Q: What is the target, and where does the binder sit?

A: It is the protein component of ribonuclease P, the enzyme that trims precursor tRNAs, from Campylobacterota, and the sequence may cover just one domain. A 74-residue minibinder lays two helices across a site where hydrophobic strand residues are flanked by helices and loops rich in lysine and arginine. All structures and binding effects here are model predictions, and experiments might show otherwise.

Q: The target sequence is: MSGIKGDQIDEVYRKGRKFRSPYFTLFYLPHREGLHVSPVVSKKIAKKAVVRNLIKRRLRHLGRLYFSDGKIVVVAKRDLSGVEFQKLEEEFKKIVTKID

The starting binder, our first parent sequence, is: MLSKEEIELLEDIGAKLMRIMYESDEAEEFIEKLMKMNGYKSKFYKELYKKVGDIIDISISIVDELMEKIEKAQ

What does Glu11Leu + Tyr22Trp do to the binder?

A: Glu11 only grazes the target, while Tyr22 rests against target Ile4, Ile9 and Ser38, hydrogen-bonding to Ser38 and the Ile4 backbone. Predicted affinity is lower, and the mutant has no reliable pose. Tryptophan may fit tyrosine's niche poorly, though the two mutations cannot be separated.

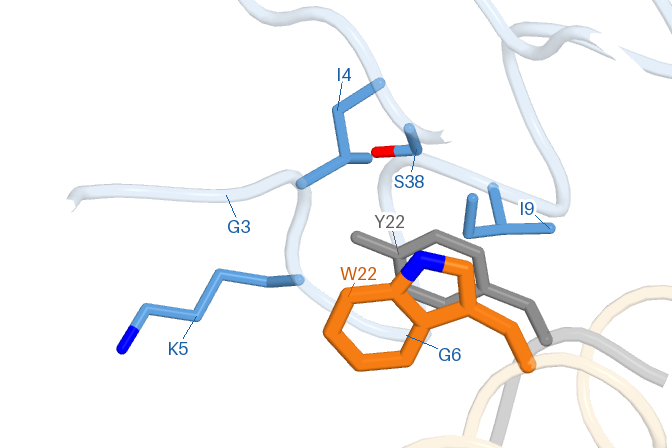
Tyr22Trp near target Ile4, Ile9 and Ser38, with the old side chain gray, the new one orange and target residues blue. Only one of the repeated predictions is pictured each time, with dashes for its possible hydrogen bonds; a bond that most other predictions lack is treated as absent in the text.

Q: What about Glu11Gln + Glu23Asp + Lys50Arg + Glu68Ile?

A: The three glutamates are peripheral, and Lys50 hydrogen-bonds through its backbone to target Lys43. Predicted affinity is about the same. Arg50 keeps that bond, which needs no particular side chain, and the others still make little or no contact.

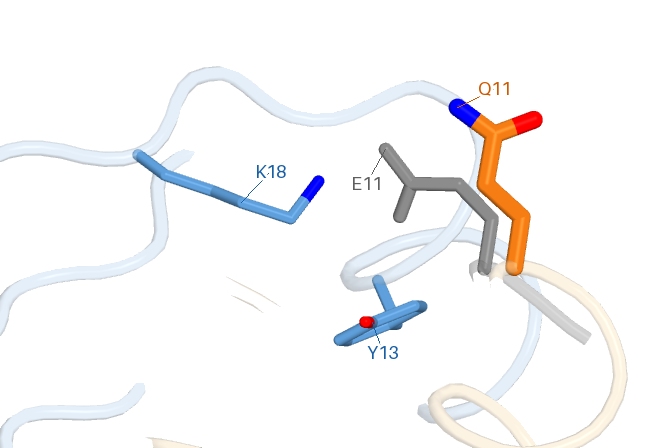
Glu11Gln beside target Tyr13 and Lys18.

Q: And Gly14Leu + Glu68Tyr?

A: Gly14 lightly touches target Tyr13, and Glu68 skims target Arg20. This pair is expected to reduce affinity sharply, and no trustworthy pose emerges. Leucine may need room that glycine leaves for Tyr13, but Tyr68 could also be responsible.

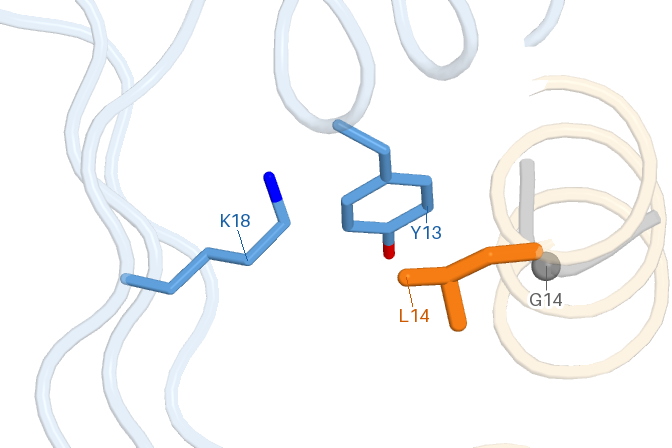
Gly14Leu with target Tyr13 and Lys18.

Q: How does Arg19Tyr fare?

A: Arg19 lies against target Gly6 and Asp7, with a hydrogen bond to the Gly6 backbone and a salt bridge to Asp10. The mutation is expected to hurt binding, and the binder's placement becomes uncertain. A neutral ring probably suits this acidic patch less well than a flexible, positive side chain.

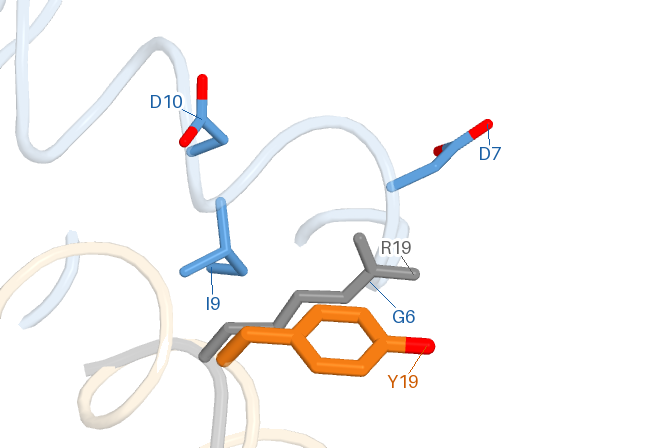
Arg19Tyr among target Gly6, Asp7, Ile9 and Asp10.

Q: What happens with Tyr49His + Asp64Glu?

A: Tyr49 hydrogen-bonds to target Arg52, while Asp64 hardly reaches target Arg20 and Thr25. Predicted affinity is higher, so this mutant becomes the parent sequence. His49 gives up the hydrogen bond, but Glu64 forms a salt bridge with Arg20 and a hydrogen bond with Thr25. Glutamate's extra reach is a plausible cause, though neither mutation is tested alone.

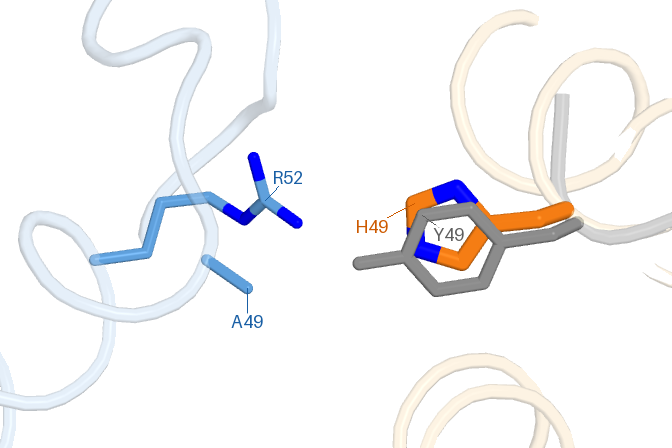
Tyr49His near target Ala49 and Arg52.

Q: What does Met18Phe do?

A: Met18 nestles among target Ile9, Tyr13, Phe27 and Val73. The swap is expected to enhance affinity and is carried forward. Phe18 keeps those partners and adds target Val12, suggesting that a broad, rigid ring fills this hydrophobic pocket better. Elsewhere, binder Tyr22 reaches target Val73, and binder Glu29 gains a salt bridge to target Arg60.

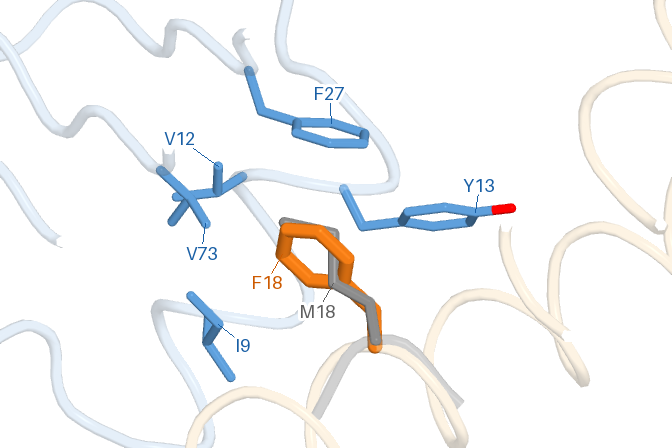
Met18Phe amid target Ile9, Val12, Tyr13, Phe27 and Val73.

Q: And Asp12Ser + Lys50Arg?

A: Asp12 forms a salt bridge with target Arg14, and Lys50 now only brushes target Lys43. Predicted affinity hardly moves, so the parent sequence stays. Ser12 hydrogen-bonds to Arg14, perhaps making up for the lost charge pair, and Arg50 remains marginal.

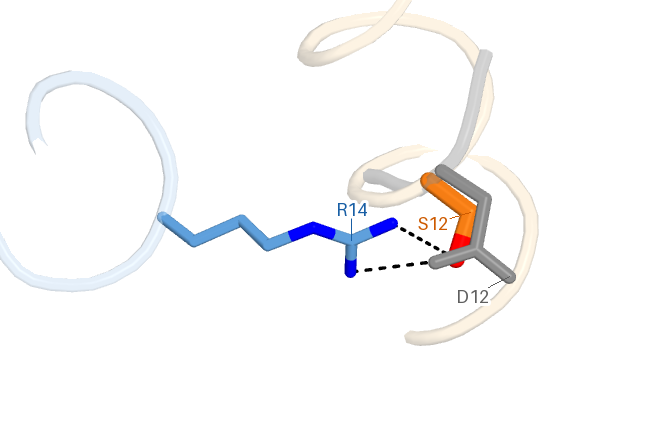
Asp12Ser beside target Arg14.

Q: What about Glu71Gln?

A: Glu71 makes a salt bridge with target Arg20. The mutation is expected neither to help nor to hurt, and is not kept. Gln71 hydrogen-bonds to the same arginine, so a neutral polar partner seems sufficient here.

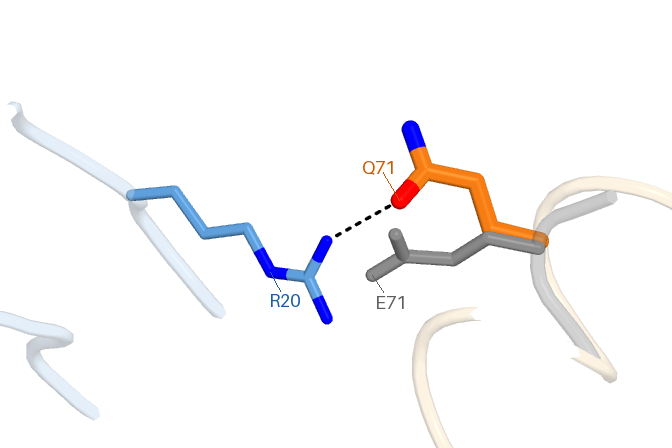
Glu71Gln beside target Arg20.

Q: How does Glu11Asn + Glu26Arg + Glu32Gln + Tyr45Leu turn out?

A: The glutamates skim the target, at Tyr13 and Arg14, Gly3 and Ile4, and Ala49 respectively, while Tyr45 has no lasting contact. The set is expected to help binding, giving a new parent sequence. Gln32 hydrogen-bonds to target Asn53, and binder Asp25 gains a hydrogen bond to the target's Val41 backbone. The other three still touch little or nothing. The added bonds may explain the gain, but no single mutation can be credited.

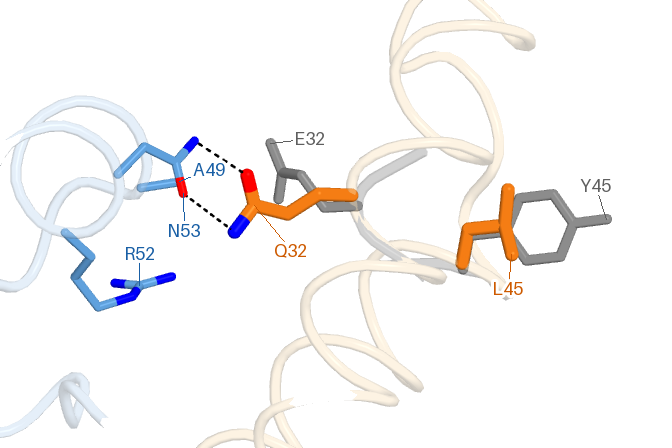
Glu32Gln + Tyr45Leu with target Ala49, Arg52 and Asn53.

Q: What follows from Gly14Ser + Ala15Arg + Tyr22Ile + Met67Trp?

A: Gly14 is near target Tyr13, and Ala15 meets target Arg14. Tyr22 contacts target Ile4, Ile9, Ser38 and Val73, while Met67 leans on target Tyr13, Lys18 and Phe27. Predicted affinity is lower. Ser14 and Trp67 both hydrogen-bond to Tyr13, but Ile22 loses Ile4 and Ser38, and Arg15 brings positive charge close to Arg14. Lost packing and repulsion may outweigh the new bonds.

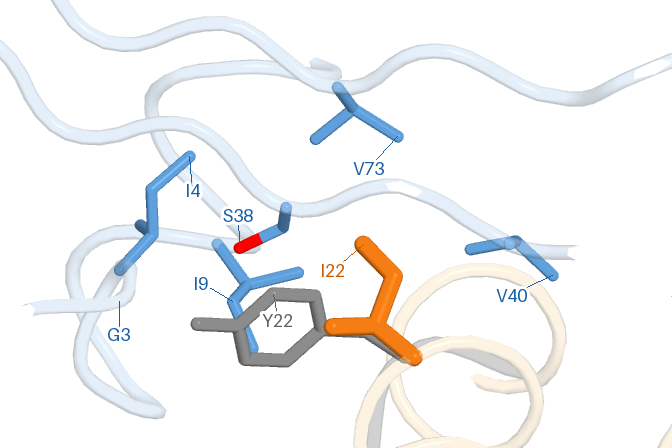
Tyr22Ile with target Ile4, Ile9, Ser38 and Val73.

Q: And Asp25Glu + Arg26Met + Gln32Arg + Met67Phe?

A: Asp25 touches target Val40, bonds to the Val41 backbone and pairs with Lys56. Arg26 grazes the target's N-terminus, Gln32 bonds to target Asn53, and Met67 sits as just described. Together, the mutations are expected to reduce affinity. Glu25 keeps its salt bridge but loses the backbone bond, Met26 makes no stable contact, and Arg32 trades its hydrogen bond for a place near the like-charged Lys56. Phe67 moves off target Tyr13 and Phe27. Any of these could contribute.

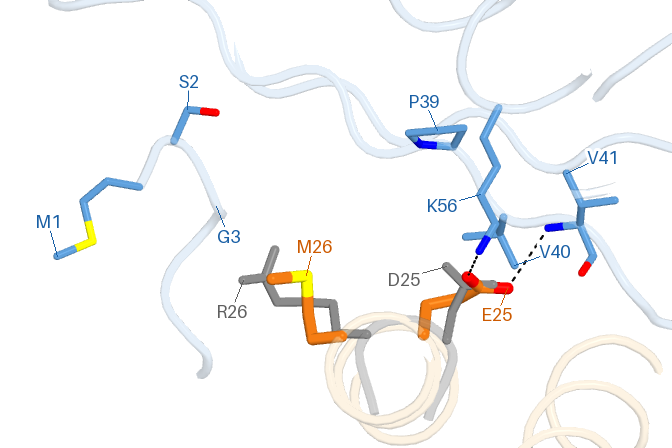
Asp25Glu + Arg26Met with target Met1, Val40, Val41 and Lys56.

Q: What does Ser61Asp do?

A: Ser61 has no persistent target contact. Predicted affinity is essentially unchanged. Asp61 forms a salt bridge with target Lys44, but binder Asp57 loses its hydrogen bond to that residue's backbone, so the effects may cancel.

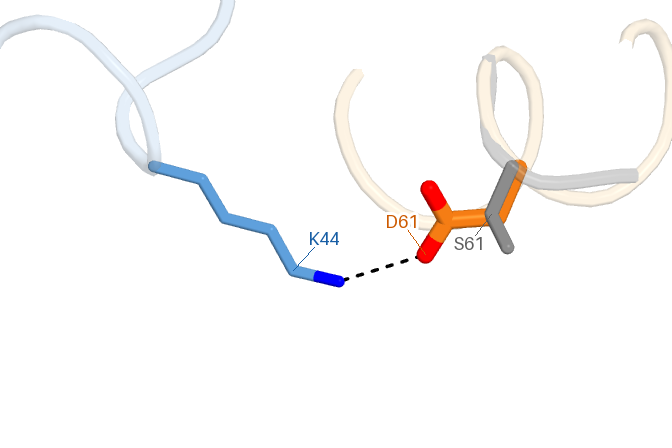
Ser61Asp beside target Lys44.

Q: What about Met21Tyr + Glu29Gln + Lys33Pro + Lys50Gln?

A: Met21 lies against target Val40 and Val75, Glu29 pairs with target Lys56 and Arg60, and both lysines are peripheral. Predicted affinity is much lower. Tyr21 loses Val75, Gln29 loses both salt bridges, and binder Phe18 slips away from target Val12 and Phe27. Tyrosine's bulk may disturb the packing, and proline, lacking a backbone NH, may distort the first helix, but their shares are unknown.

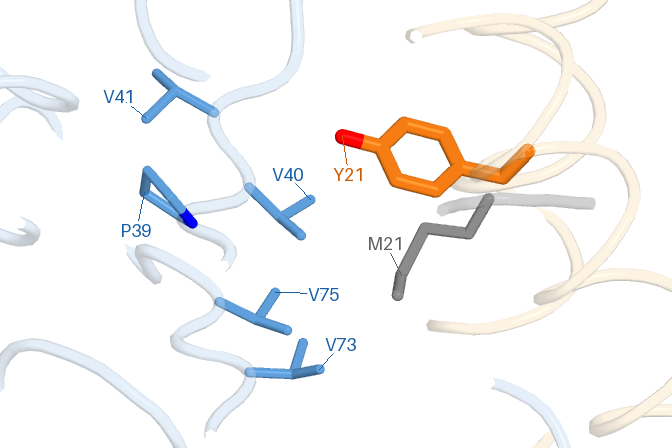
Met21Tyr with target Val40, Val73 and Val75.

Q: How does Ile56Tyr fare?

A: Ile56 rests against target Ser42. This mutation is expected to hurt binding badly. Tyr56 reaches target Val40 and Val41 and hydrogen-bonds to the Val41 backbone. However, binder Asp25 loses its own contacts with both, and binder Met21 loses target Val75. The large ring appears to gain its contacts by displacing its neighbors.

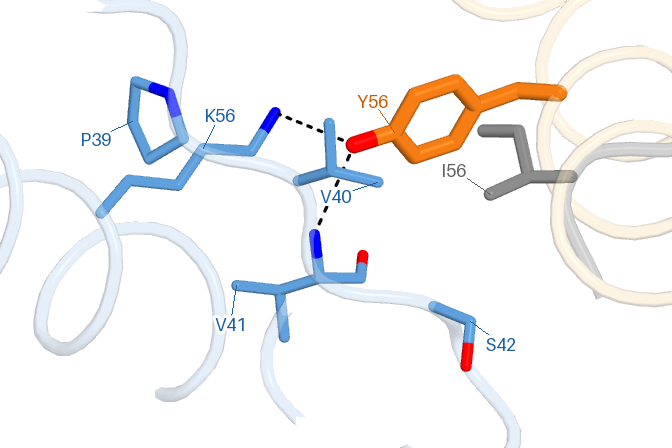
Ile56Tyr with target Val40, Val41, Ser42 and Lys56.

Q: And Ser42Asn + Ile62Leu?

A: Neither the binder's Ser42, in a loop, nor Ile62, in its second helix, contacts the target consistently. Predicted affinity stays about level. The replacements also stay off the interface, which probably explains the tolerance.

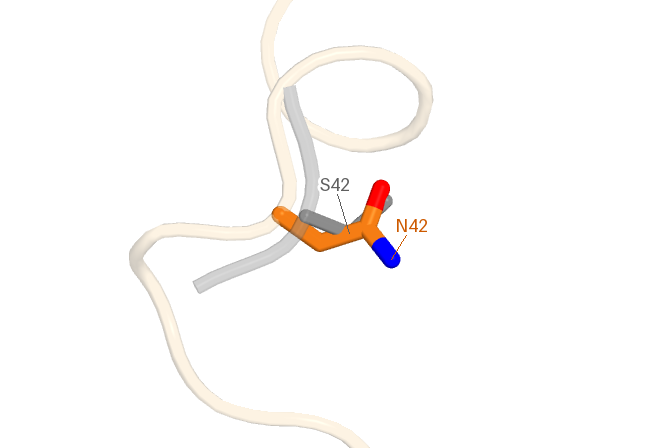
Ser42Asn on the binder, with no target residue close enough to be drawn.

Q: What happens with Glu29Gln + Ile56Leu?

A: Glu29 bridges target Lys56 and Arg60, and Ile56 meets target Ser42. Little effect on affinity is expected. Gln29 merely rests against Lys56, Leu56 keeps Ser42, and hydrogen bonds to the target's Ser42–Lys44 loop rearrange. Those two salt bridges therefore seem dispensable here, so their loss is unlikely by itself to explain the large predicted drop in the earlier Glu29Gln mutant.

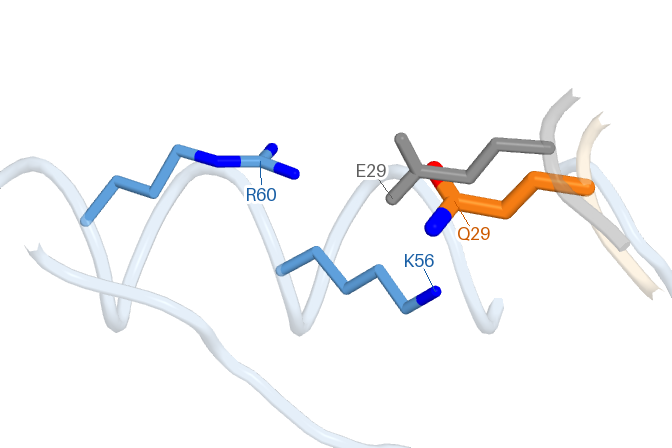
Glu29Gln near target Lys56 and Arg60.

Q: What does His49Asp do?

A: His49 makes only glancing contact with target Arg52. Predicted affinity is much the same. Asp49 forms a salt bridge with target Lys43, but binder Asp57 loses its bond to the Lys43 backbone, and binder Gln32 its bond to target Asn53. Again, gains and losses may balance.

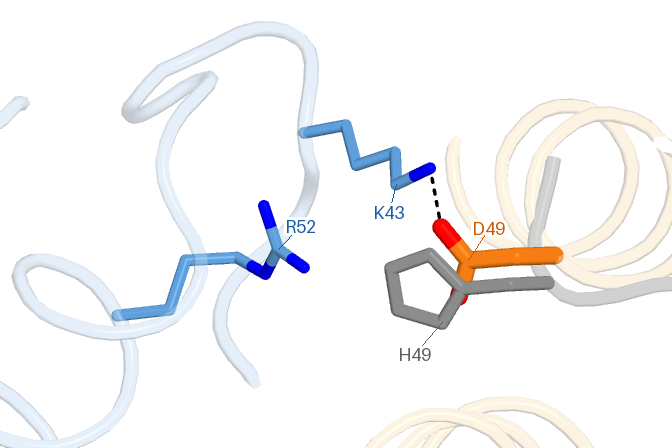
His49Asp with target Lys43 and Arg52.

Q: Which design is best overall?

A: It is the parent sequence carrying Glu11Asn + Met18Phe + Glu26Arg + Glu32Gln + Tyr45Leu + Tyr49His + Asp64Glu. Its predicted affinity is far higher than the starting binder's, and its interface is modelled with confidence.

Its sequence is: MLSKEEIELLNDIGAKLFRIMYESDRAEEFIQKLMKMNGYKSKFLKELHKKVGDIIDISISIVEELMEKIEKAQ

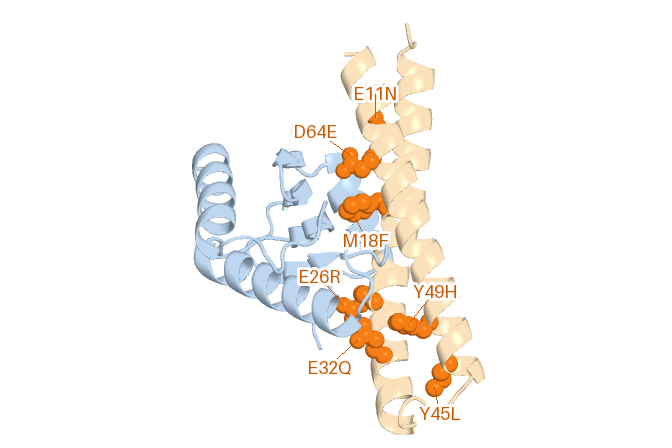
The whole final complex, with the target pale blue, the binder pale orange and side chains that differ from the start as orange spheres.

Q: What does this target want from a binder?

A: The predictions favor a closely fitted hydrophobic center. Binder Phe18, the only individually demonstrated gain, fills the pocket around target Tyr13 and Phe27. Met21 and Ile60 cover target Val40 and Val75, Tyr22 combines packing with a hydrogen bond to the target's Ile4 backbone, and Met67 lines the pocket's other side. Position 56 suits isoleucine or leucine.

Around that center, they favor arginine at 19 and acidic or neutral polar side chains facing the target's basic rim. Binder Asp25 and Asp57 bond to the target's loop backbone, Glu64 reaches target Arg20, and Gln32 meets target Asn53. Charge seems optional at binder positions 12, 29 and 71, and extra salt bridges from 49 or 61 bring no predicted gain.

They argue against tyrosine at 19 or 56. Less certainly, since these mutations come in groups, they disfavor bulk at 14 or 21, replacing Tyr22, proline at 33, and arginine at 15 or 32, next to the target's own positive charges.